Q: The target is small ribosomal subunit protein bS6 from Candidatus Woykebacteria.

Target sequence: MASEYELVTVVQTDINEEARGQLVDQIKKIVEAEEGEVVSVSEWGKRELAYEIKKNTHGFYTLISFRGNPKLPGILNSKLKLMEELLRYLVVKKEDKKFKDQKAKSKYTDQK

Starting minibinder: SYEDAVREFRQNRQLMIYPVQIIGADVTFEEAAEILKRQYRKGKISEDILRRAIRIAKAMIEHQ

A: All structures and binding effects here are predicted from modelled interfaces, not measured.

Q: Does E3Y retain, exceed or fall short of the starting design's predicted binding?

A: It roughly retains it. Glu3, in the binder's first helix, has no lasting contact, while tyrosine rests against target Glu95. That seems to add little, so the start remains the reference, the best design so far.

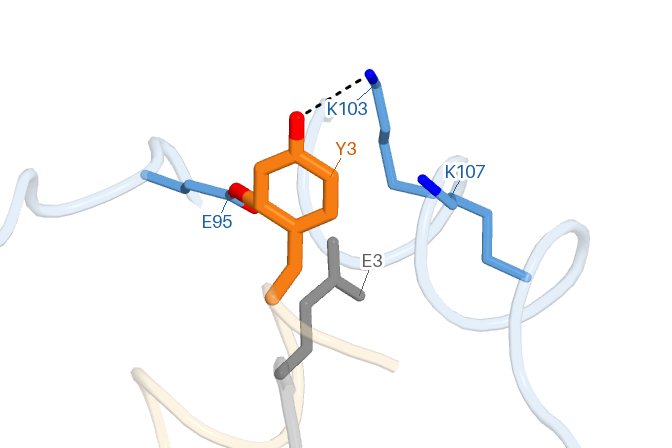
E3Y near target Glu95, with the old side chain gray, the new one orange and target residues blue. Each close-up shows one of several predicted models, with close polar atoms joined by dashes; some don't hold up in repeat predictions, and the text doesn't count them.

Q: Does R13Y leave binding better or worse?

A: Far worse, by prediction. Arg13, in the binder's second helix, lies against target Trp44, near the like-charged Arg47. Tyrosine touches Arg47 but loses Trp44, perhaps because a rigid ring cannot follow arginine's path.

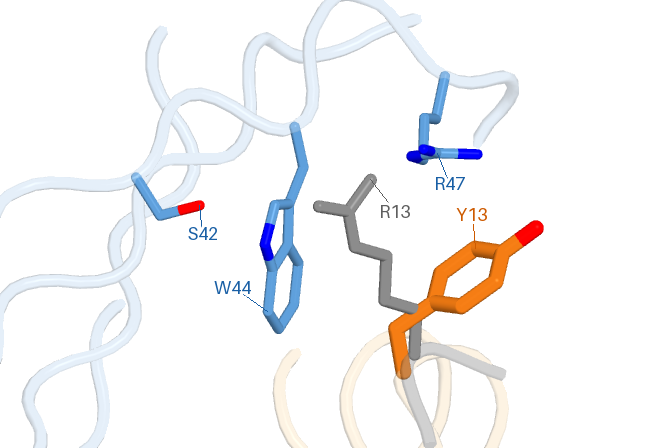
R13Y with target Trp44 and Arg47.

Q: Which way does R10K move binding?

A: Downward, in the model. Arg10, in the first helix, packs against target Glu6 and Lys94 and forms a salt bridge with Glu6. Lysine keeps the bridge but loses the packing, and the pose shifts, bringing binder Glu3 against target Glu95. Charge alone apparently cannot replace arginine's broad, flat tip.

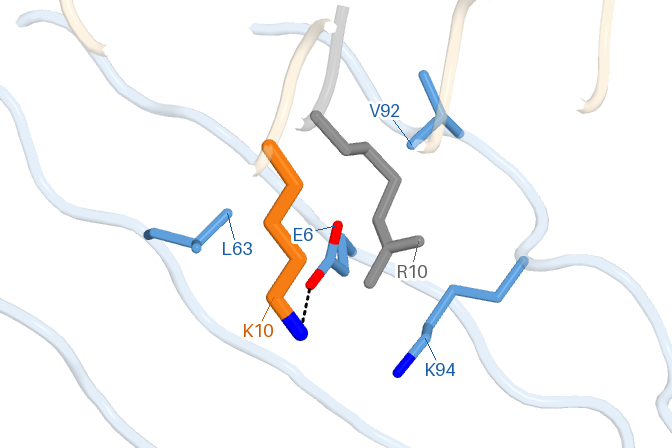
R10K with target Glu6 and Lys94.

Q: Verdict on K44E?

A: Predicted to be detrimental. Lys44, in a binder loop, pairs with target Glu48. Glutamate replaces that salt bridge with two neighbouring negative charges, which probably repel.

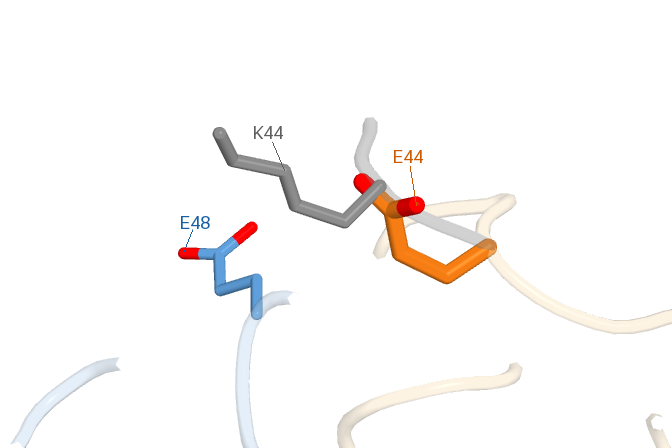
K44E with target Glu48.

Q: Is the I22L mutant predicted to bind more strongly?

A: Yes. Ile22, in the second helix, only grazes target Tyr51, whereas leucine settles against it. Branching farther from the backbone may help it reach the ring. This mutant becomes the reference.

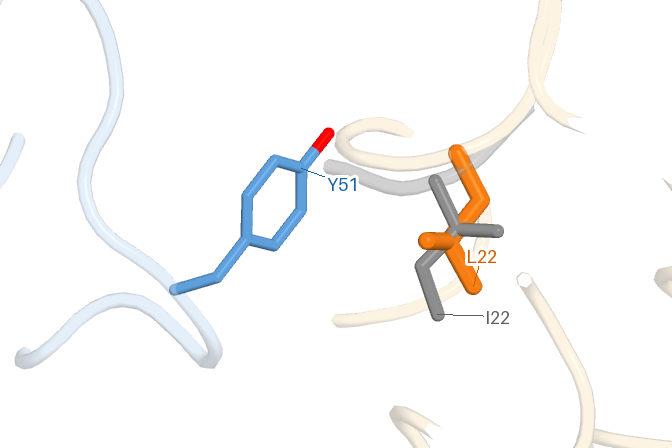
I22L with target Tyr51.

Q: Is Y18Q affinity-enhancing, affinity-reducing or neutral?

A: Strongly affinity-reducing, as computed. Tyr18, in the second helix, covers Ala50 in a target loop. With glutamine, the model finds no reliable binding arrangement. A flexible polar side chain may be a poor substitute for a ring over this small nonpolar patch.

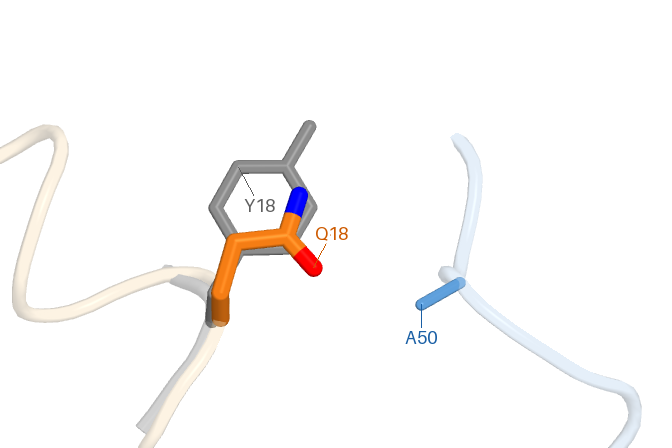
Y18Q with target Ala50.

Q: Does F9L match, exceed or fall short of the reference?

A: Its predicted binding falls far short. Phe9, in the first helix, sits against Val8, Leu90 and Val92 on the target's strands. Leucine is also hydrophobic, yet the complex becomes uncertain, leaving no contacts to explain why.

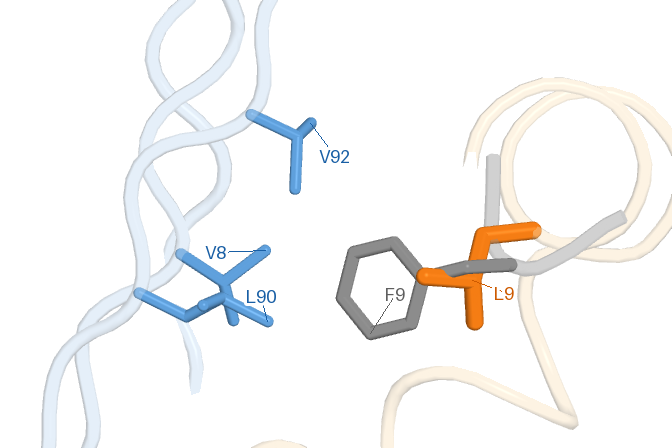
F9L with target Val8, Leu90 and Val92.

Q: Better or worse with F9P?

A: Much worse, the prediction says, again with no dependable placement. Proline removes the same ring and lacks the backbone amide hydrogen a helix needs, so it may distort the first helix.

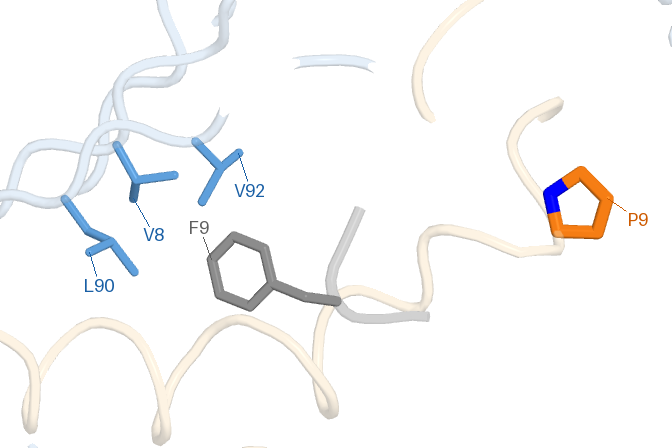
F9P laid onto the earlier design's pose, with target Val8, Leu90 and Val92.

Q: In which direction does Q21W take binding?

A: Sharply downward, as modelled. Gln21, in the second helix, touches target Leu49, hydrogen-bonds to Tyr61 and the backbone of Ala50, and makes backbone hydrogen bonds with Tyr51 and Arg88. Tryptophan yields no convincing complex, probably being too bulky and unable to reproduce that network.

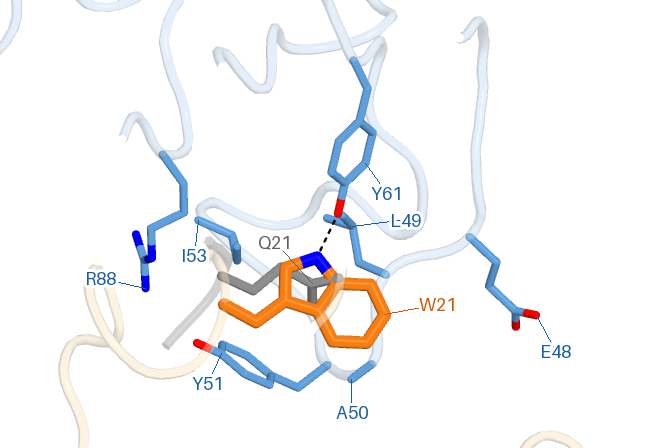
Q21W with target Leu49, Ala50, Tyr51, Tyr61 and Arg88.

Q: What is the verdict on M16P?

A: Highly detrimental, by prediction. Binder Met16 leans on target Trp44, and with proline no trustworthy pose emerges. The swap removes a long, pliable side chain and may disturb the second helix, which carries much of the interface.

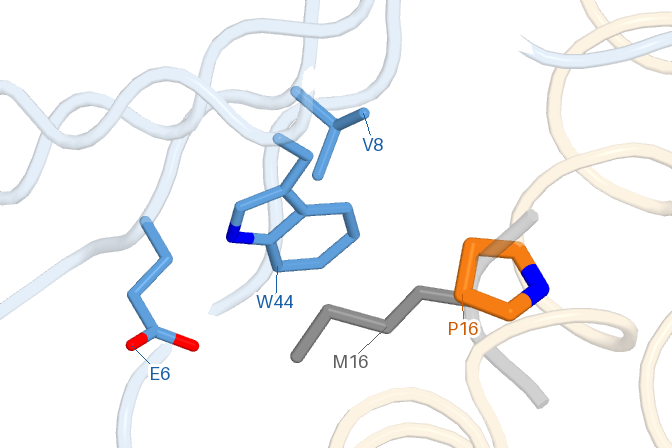
M16P with target Val8 and Trp44.

Q: Is the Q21Y mutant expected to bind more strongly?

A: No, far more weakly, and its placement is unresolved. Tyrosine can hydrogen-bond, but presumably not where glutamine's compact amide does. Both aromatic swaps suggest a tight polar site.

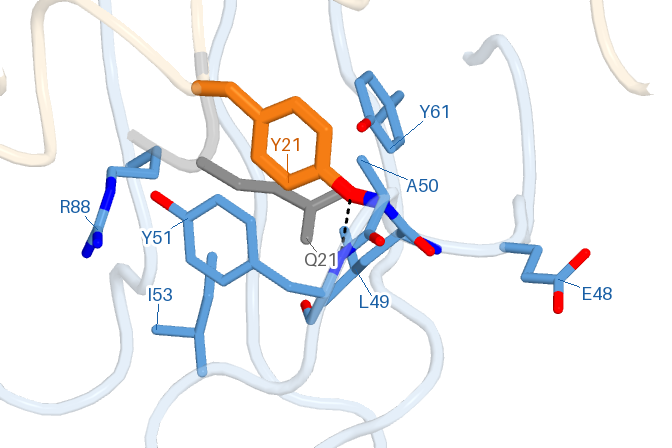
Q21Y with target Ala50, Tyr51, Tyr61 and Arg88.

Q: How would you categorise R13M?

A: As reducing predicted affinity. Methionine keeps the contact with target Trp44 and removes the like charge beside Arg47, so the contacts do not explain the loss. Arginine may make a cation–π interaction with the tryptophan that neither methionine nor tyrosine can supply.

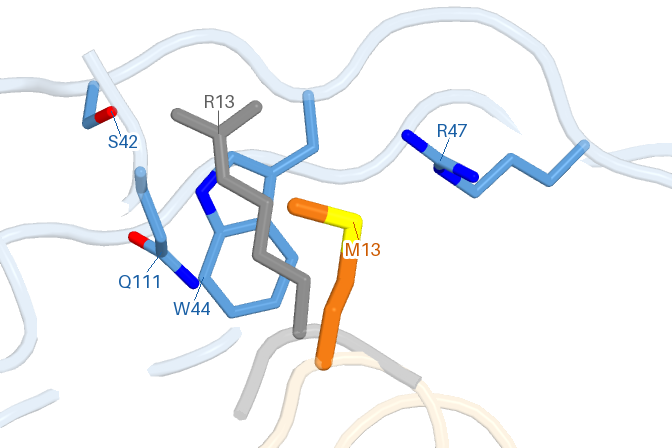
R13M with target Trp44 and Arg47.

Q: Does P19M retain, exceed or fall short of the reference's binding?

A: It far exceeds it in the prediction. Pro19, in the second helix, has no stable contact, and methionine merely brushes target Leu90. But binder Met16 now reaches target Val8, Ile17 reaches Trp44 and Val20 reaches Arg88, although Leu22 loses its packing against Tyr51. Removing proline plausibly lets the helix seat better. I22L/P19M is the new reference.

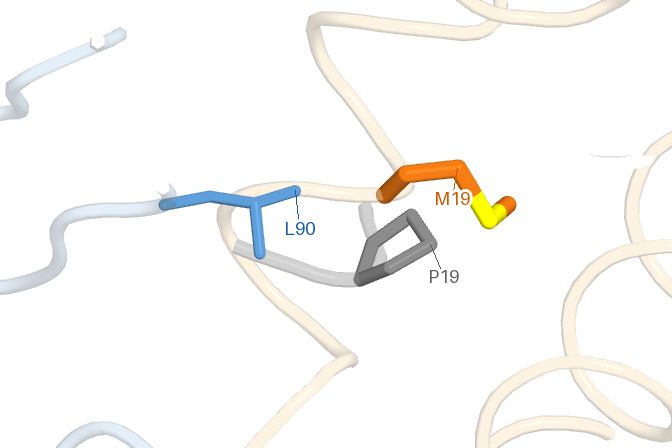
P19M with target Leu90.

Q: Does D4E leave binding better or worse?

A: Neither; computed binding is about equal. Neither acid holds a target contact from this spot in the first helix, and the reference stays.

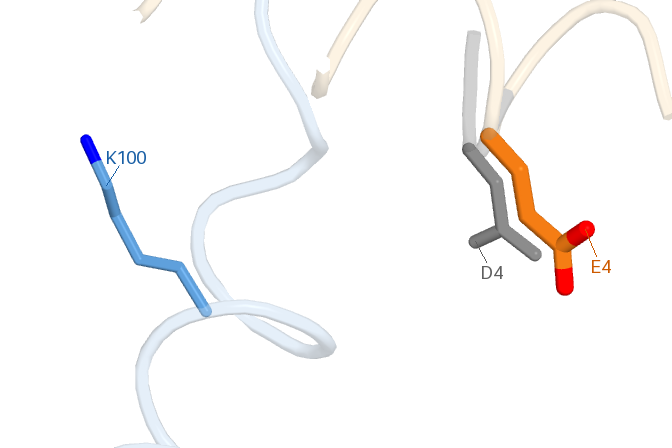
D4E with target Lys100.

Q: Which direction for F9A?

A: Upward: predicted binding improves. In this reference, binder Phe9 touches target Leu90 and Val92, while alanine has no persistent contact, so the contacts do not explain the gain. Leucine and proline were tried here before P19M, which may have made the ring dispensable, but the differing backgrounds prevent a direct comparison. F9A is carried forward.

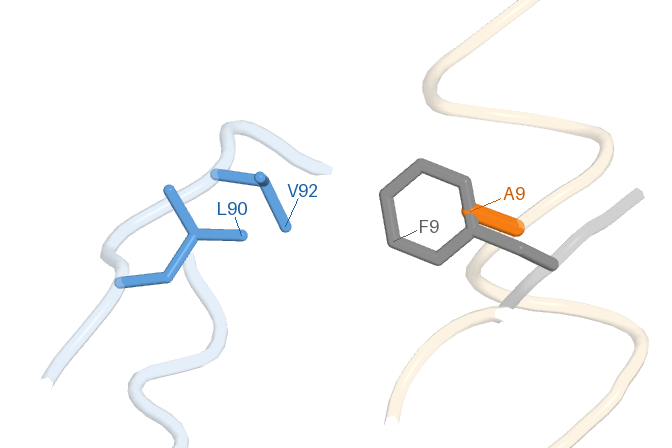
F9A with target Leu90 and Val92.

Q: Verdict on A9V?

A: Neutral, in the model. Valine, like alanine, stays clear of the target. A backbone hydrogen bond appears between binder Ile17 and target Tyr61 without evident benefit, so the reference keeps alanine.

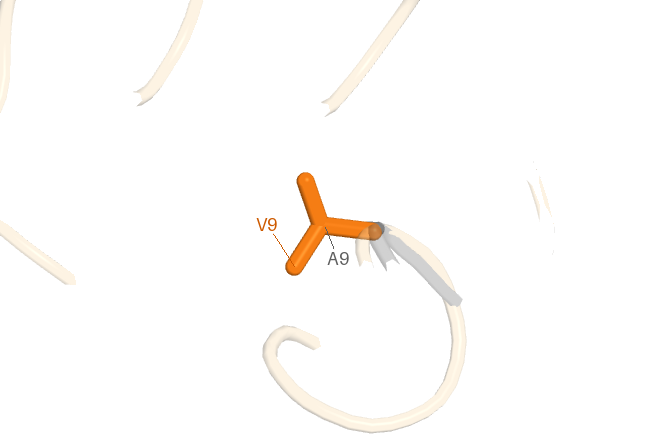
A9V, with no target residue close enough to be drawn.

Q: Is the R7K mutant predicted to bind more strongly?

A: No, it appears comparable. Arg7, in the first helix, forms a salt bridge with target Glu95. Lysine preserves it and adds some packing there, suggesting that either positive residue serves. The reference is unchanged.

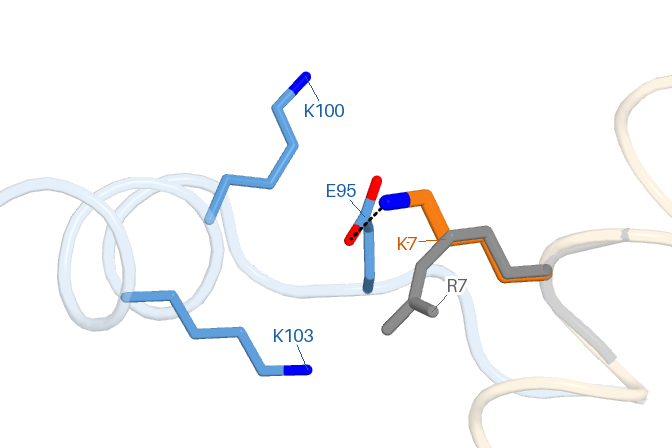
R7K with target Glu95.

Q: Which design is best overall?

A: F9A/P19M/I22L, which has a confidently modelled interface and is predicted to bind far better than the start.

Final sequence: SYEDAVREARQNRQLMIYMVQLIGADVTFEEAAEILKRQYRKGKISEDILRRAIRIAKAMIEHQ

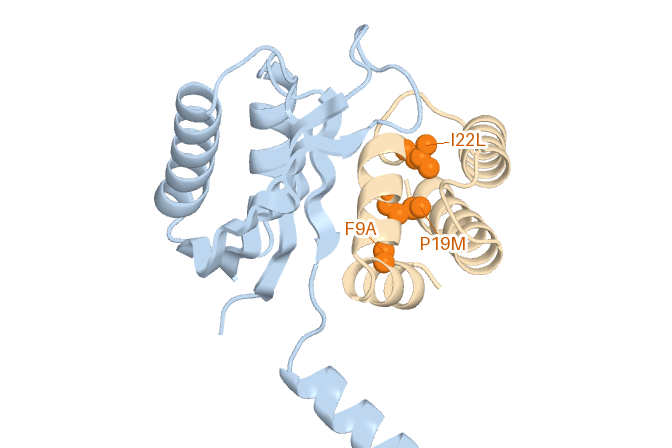
The final complex, with the target pale blue, the binder pale orange and the side chains changed by F9A/P19M/I22L as orange spheres.

Q: What does this target want from a binder?

A: The predictions favor a second helix with hydrophobic side chains against the target's strands. Binder Met16 and Ile17 meet target Trp44, while Val20 sits among Val8, Val10, Tyr61 and the stretch from Arg88 to Leu90, though Ile17 and Val20 are never varied. Toward the target's loop, they favor the Tyr18 ring over Ala50 and the Gln21 amide for hydrogen bonding. Methionine is preferred to proline at binder position 19, and leucine to isoleucine at 22.

Around that core, they favor positive binder residues: Arg13 on target Trp44, Arg10 at Glu6, Lys44 at Glu48, and arginine or lysine at position 7 for Glu95. Positions 3 and 4 tolerate the swaps tried, and position 9 can be small once Met19 is present.

They disfavor proline at binder positions 9, 16 and 19, aromatic bulk at 21, glutamine at 18, leucine at 9 alongside Pro19, replacing Arg10 or Arg13, and a negative charge facing target Glu48.